The binder covers a patch of an HD family hydrolase where nonpolar side chains from a helix and neighbouring loops lie among acidic residues and exposed backbone groups.

Target sequence: MSFIQTLSGKHFDYLNAQTDDVDIEDIATALSNICRFAGHLPEFYSVAQHSVLCSQIVPQEYAFEALMHDAAEAYCQDIPAPLKRLLPDYRRIETLVDDLIRSKFGLPLHQSDLVKYADLTMLATERRDLEIDDGTPWLILEGVPASDLIQVVPLRPGQAYGLFMKRFNELSEARQ

Starting binder, an 80-residue helical miniprotein: SNLEDMSISELQHEVFRMFDEVFKAPEEEQREAAKEMLERLKEMRKESKNRRQRSFLKHMIRIAEKMLEEIEEEEEEEKQ

Folding the sequences together gives this model.
Amino acid sequence: MSFIQTLSGKHFDYLNAQTDDVDIEDIATALSNICRFAGHLPEFYSVAQHSVLCSQIVPQEYAFEALMHDAAEAYCQDIPAPLKRLLPDYRRIETLVDDLIRSKFGLPLHQSDLVKYADLTMLATERRDLEIDDGTPWLILEGVPASDLIQVVPLRPGQAYGLFMKRFNELSEARQ
Amino acid sequence: SNLEDMSISELQHEVFRMFDEVFKAPEEEQREAAKEMLERLKEMRKESKNRRQRSFLKHMIRIAEKMLEEIEEEEEEEKQ
């Protein structure tokens, strides 16, 4: 069996999925229930909230891409990079899912450099605000300042879902 | 100078506005607009004494250089 059932009742088949099997409400639901940092936090902090915050610290042209940059995790989970590097078959499947989602929502095939930088900025900001900085330097964050405009205050899943859907609707309307 | 008084977030918003202005420019003007933005970013970095500002601007300069390279590659491919 190569499919999972989503909350909307769709059967998402990892081998055969089409764009019609992808639903933004399923994505927002899943991302709001997935904790960042593989759950190694003193309290819950979702991928959905992270995605909204990323969308707020990029040029306007990149905001929708930033919001959606982790959408494949709705189907593939948020796997830590060190573990992902050991799992080439997972990475291949994750890429196929990401390509499908990017196709459905009209996103660039490859992640833009400004979205990558926003993701690093949010990582630095989350490290500052979520009590996960033990003083050890992270080389990936070298020269990347945390945001002065964002204070990360973790939201519960339902609040994060609402925030994600509101942001999605705002940015989708701006693109029309 | 204005740079010495800016927070990192204020600098980010100013630089991000510059990127948006390049994309709003007519397509035939975008290469020149990107060049002007790149030169402005370099000037801002030379004027900045703040280590965090200089590091942020270094990243933005690299991104702008890559953007300009991609525009120039697309124009070269269209000639072929």

All structures and shifts in binding described here come from computation, and none has been checked by experiment. Each variant is compared with the parent sequence, the best design up to that point.

## Variant 1: positions 13, 16 and 19

Changing H to Q at position 13 and F to Y at positions 16 and 19 is expected to enhance affinity. Y16 still lies against target I57, V58 and P59 and adds a hydrogen bond to the I57 backbone. Y19 reaches target P59 as well as L114, while Q13 only grazes target L149. Tyrosine plausibly suits this loop by offering both a ring and a hydroxyl. All three changes are kept.

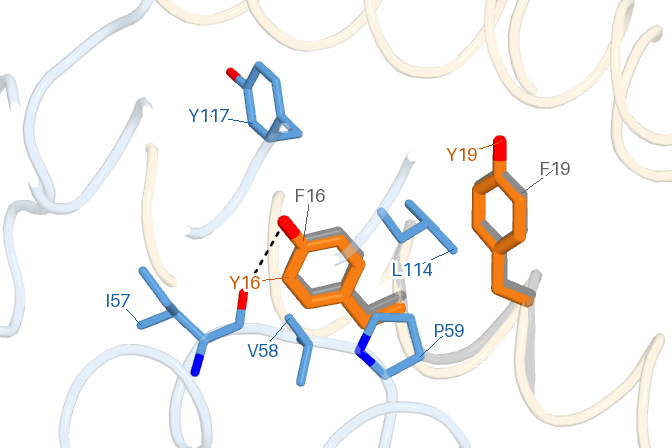
F to Y at positions 16 and 19 near target I57, V58, P59 and L114, with old side chains gray, new ones orange and target residues blue. Each close-up shows one of several predicted models, with close polar atoms joined by dashes; the text follows the consensus of the predictions, so the two can differ.

## Variant 2: positions 21, 50 and 52

E to D at position 21, N to D at 50 and R to Q at 52 are together expected to help. Q52 rests on target P145, giving up the arginine's salt bridge to D148 and hydrogen bond to the A146 backbone. Positions 21 and 50 make no lasting contact, so the interface does not readily explain the gain. This becomes the parent sequence.

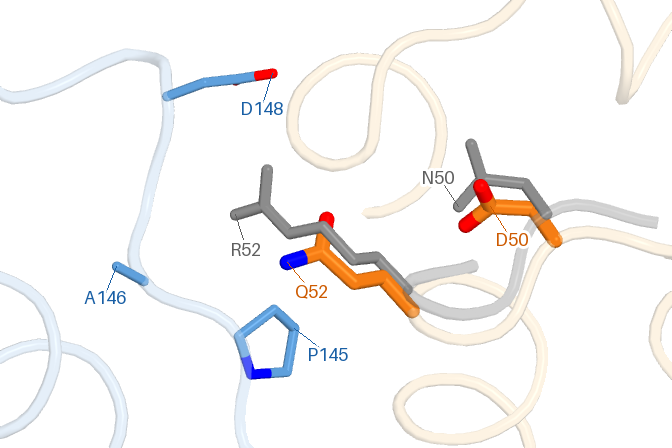
R to Q at position 52 and N to D at 50, with target P145, A146 and D148.

## Variant 3: positions 16, 19 and 66

Y to M at position 16, Y to H at 19 and K to I at 66 are expected to reduce affinity sharply. No reliable binding mode emerges. Losing both tyrosines probably weakens packing around target P59, and isoleucine cannot replace the lysine's salt bridge to target D113. The parent sequence stands.

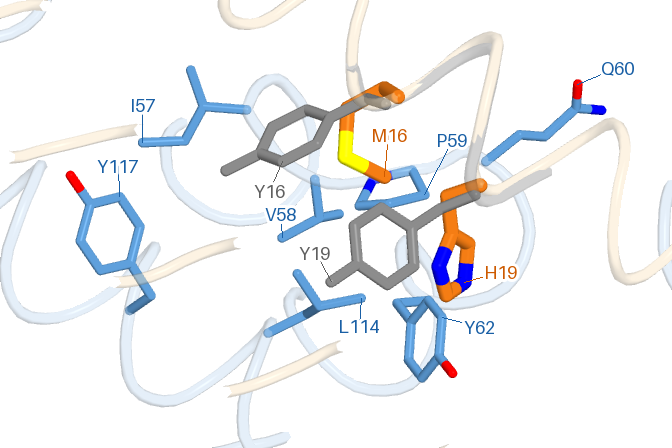
Y to M at position 16 and Y to H at 19, laid onto the parent's pose near target I57, V58, P59 and L114.

## Variant 4: positions 7, 39 and 59

With S to T at position 7, E to A at 39 and H to Q at 59, affinity is expected to rise. Q59 meets target Y117 as histidine did, T7 still only brushes target D148, and position 39 has no stable contact. Binder Y16 loses its hydrogen bond and I8 its contact with target D148, leaving the improvement unexplained. The changes carry forward.

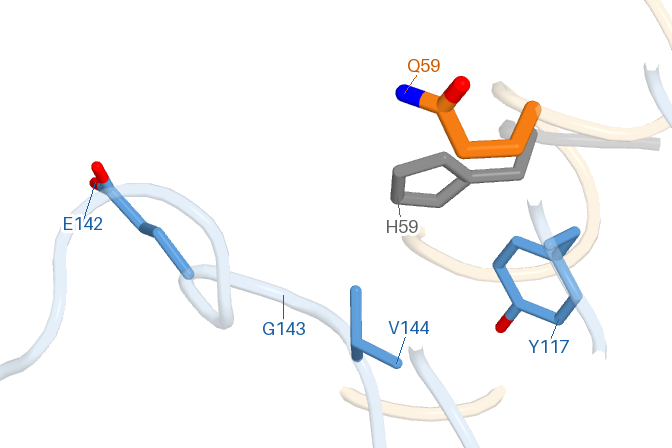
H to Q at position 59, with target Y117, E142 and G143.

## Variant 5: positions 55, 56 and 66

S to I at position 55, F to Q at 56 and K to N at 66 are expected to hurt. I55 trades a hydrogen bond to the target G143 backbone for packing on E142 and G143. Q56 contacts target G143 instead of Y117, and N66 touches target D113 without a salt bridge. The whole binder shifts and its S9 loses its hold on target D148 and L149, which may contribute. The variant is dropped.

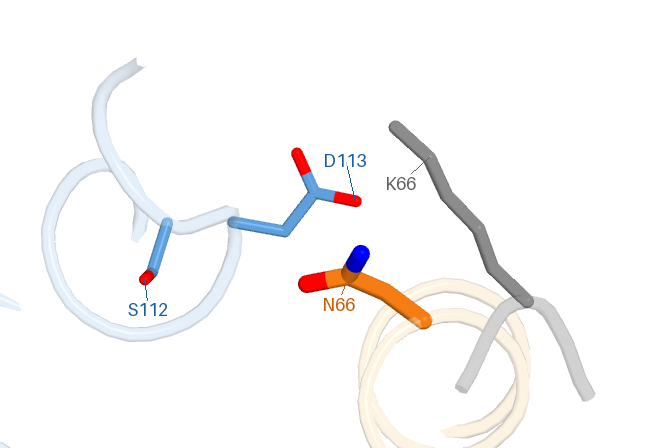
K to N at position 66, beside target S112 and D113.

## Variant 6: positions 8 and 55

Pairing I to G at position 8 with S to I at 55 is expected to enhance affinity. I55 again covers target E142 and G143, while G8 nearly lets go of P145. Binder T7 and Q12 gain hydrogen bonds to target D148 and T121, respectively, although binder D20 loses one to the E61 backbone. Removing bulk at position 8 may let the first helix settle differently. Both changes are retained.

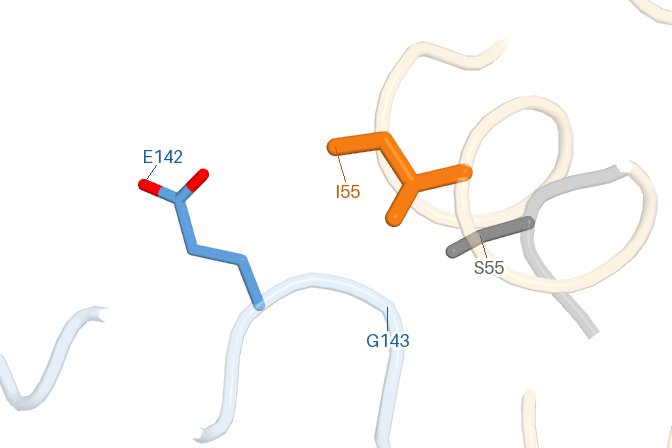
S to I at position 55, beside target E142 and G143.

## Variant 7: positions 53, 56 and 67

Q to K at position 53, F to Q at 56 and M to F at 67 are expected to help. Q56 leaves target Y117 to lie on G143 and P145, and binder Q12 and Q59 now contact Y117, perhaps using room the ring has vacated. F67 skims target Y62, and K53 finds no steady partner. All three join the parent sequence.

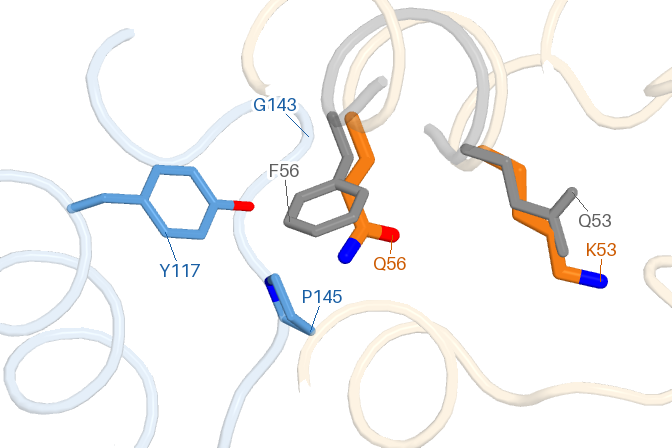
F to Q at position 56 and Q to K at 53, with target Y117, G143 and P145.

## Variant 8: positions 19, 23 and 55

A large loss of affinity is expected from Y to W at position 19, F to L at 23 and I to Y at 55. Each keeps its target partners: P59 and L114 for W19, E61 and Y62 for L23, E142 and G143 for Y55. Only binder Y16's contact with target L114 disappears, which hardly explains so large an effect. None is kept.

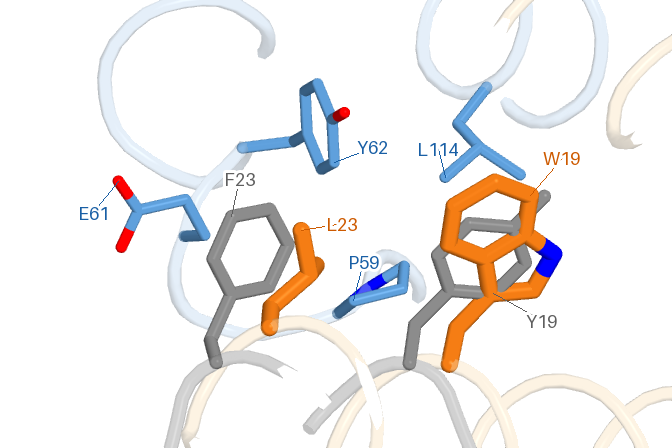
F to L at position 23 and Y to W at 19, with target P59, E61, Y62 and L114.

## Variant 9: positions 23, 55 and 63

F to H at position 23, I to K at 55 and I to M at 63 are expected to reduce affinity. H23 adds a hydrogen bond to target Y62, and M63 keeps the isoleucine's contacts. K55 swaps packing for a salt bridge to target E142, but binder R51 loses its own bridge to E142 and Q52 its bond to the G143 backbone. The lysine may simply displace an existing partner. The parent sequence remains.

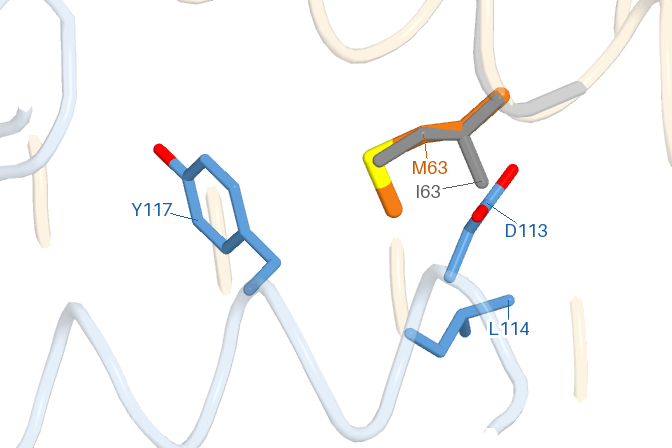
I to M at position 63, with target D113, L114 and Y117.

## Variant 10: positions 12, 58 and 66

Affinity is expected to improve with Q to L at position 12, K to E at 58 and K to N at 66. L12 gives up a hydrogen bond to target T121 but stays against Y117 and P145, whose rings plausibly favor a nonpolar neighbour. N66 hydrogen-bonds to target D113, which the lysine by now scarcely reaches. E58 makes no persistent contact, and binder Q59 gains a hydrogen bond to target Y117. These changes are adopted.

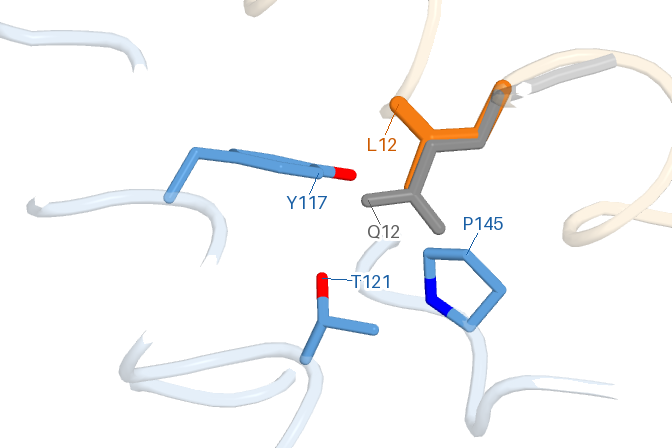
Q to L at position 12, with target Y117, T121 and P145.

## Variant 11: positions 12, 20 and 67

L to K at position 12, D to A at 20 and F to H at 67 are expected to hurt badly. The complex cannot be modelled with confidence. Likely costs are a charge placed against target Y117 and P145 and the loss of binder D20's hydrogen bond to the target Q60 backbone. The variant is discarded.

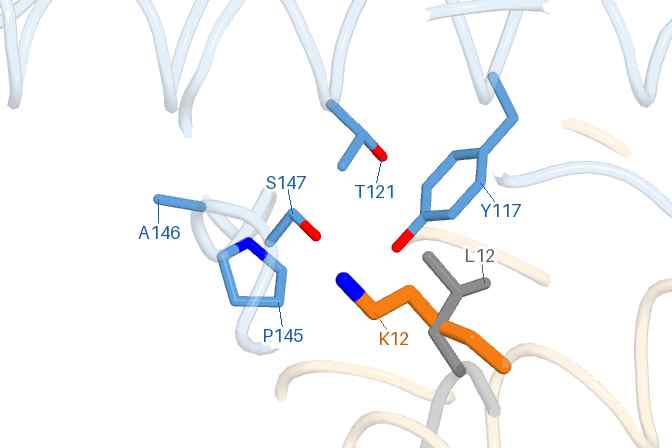
L to K at position 12, with target Y117, T121 and P145.

## Variant 12: positions 19 and 20

Y to W at position 19 with D to H at 20 is expected to lower affinity. W19 retains target L114 but loses P59. H20 has only glancing contact with target Q60 and E61, where aspartate lay on P59 and accepted a backbone hydrogen bond. Binder Y16 also leaves target I57, suggesting a looser grip on this loop. Neither change is kept.

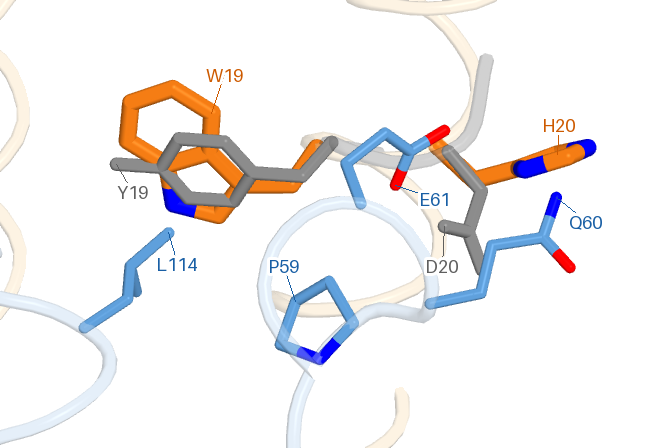
D to H at position 20 and Y to W at 19, with target P59, Q60, E61 and L114.

## Variant 13: positions 19, 55 and 63

Y to W at position 19, I to A at 55 and I to V at 63 are expected to hurt. W19 preserves the tyrosine's contacts, but A55 hardly reaches target E142 and G143, and V63 falls short of target Y117. Binder Q59 also loses its hydrogen bond to Y117. The smaller side chains probably leave gaps, and the parent sequence is unchanged.

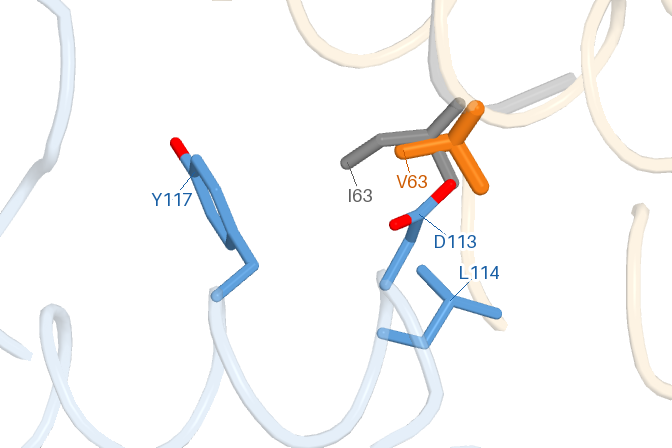
I to V at position 63, with target D113, L114 and Y117.

## Variant 14: positions 9, 60 and 67

S to D at position 9, M to A at 60 and F to Y at 67 are expected to reduce affinity greatly. No dependable pose is found. Aspartate may be repelled by target D148, whose backbone the serine bonds to, and alanine is probably too short to replace methionine on target Y117. The changes are set aside.

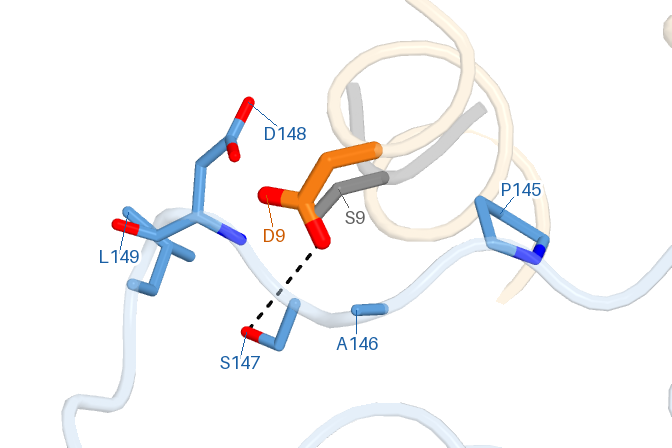
S to D at position 9, with target S147, D148 and L149.

## Variant 15: positions 12, 23 and 51

With L to P at position 12, F to L at 23 and R to E at 51, affinity is expected to fall steeply. The binder's placement becomes uncertain. Proline likely disrupts the first helix, leucine removes a ring from target E61 and Y62, and glutamate puts a like charge where arginine paired with target E142. The parent sequence is retained.

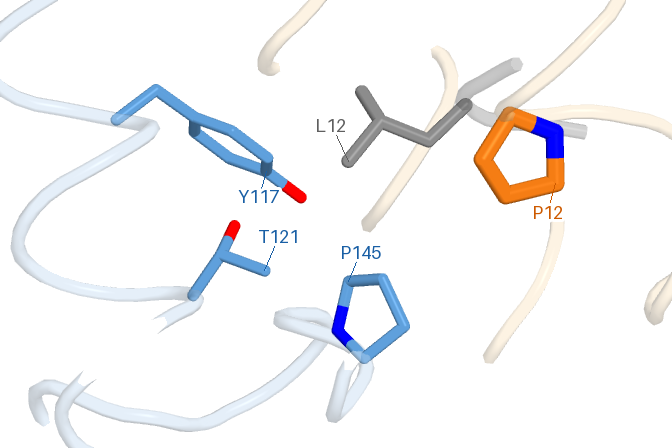
L to P at position 12, laid onto the parent's pose near target Y117, T121 and P145.

## What the target favors

The best design is variant 10, with a confidently modelled interface and predicted affinity well above that of the start.

Final sequence: SNLEDMTGSELLQEVYRMYDDVFKAPEEEQREAAKEMLARLKEMRKESKDRQKRIQLEQMIRIAENFLEEIEEEEEEEKQ

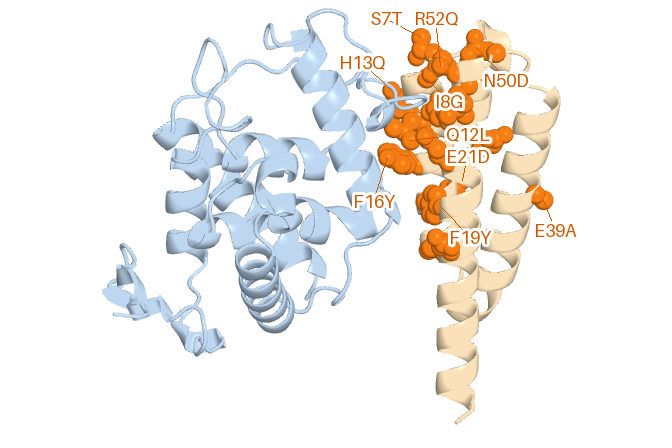
The final complex, with the target pale blue, the binder pale orange and side chains that differ from the start as orange spheres.

Because changes come in groups, individual preferences are inferred. On the binder's first helix, the predictions favor tyrosines at 16 and 19 around target P59, aspartate at 20 for the Q60 backbone, and phenylalanine at 23 against E61 and Y62. They also favor leucine at 12 against target Y117 and P145, and small hydroxyl-bearing residues at 7 and 9 for D148.

On the third helix, the favored arrangement surrounds target Y117 with binder Q59, M60 and I63. Binder R51, Q52, I55 and Q56 hold the target loop from E142 to P145, and N66 bonds to target D113. Context matters: I55, Q56 and N66 are expected to hurt when introduced together in an earlier parent, yet all belong to the best design.

The predictions argue against acidic residues at binder positions 9 and 51, lysine or proline at 12, tryptophan at 19, replacing D20 or F23, and shrinking the nonpolar side chains at 55, 60 and 63.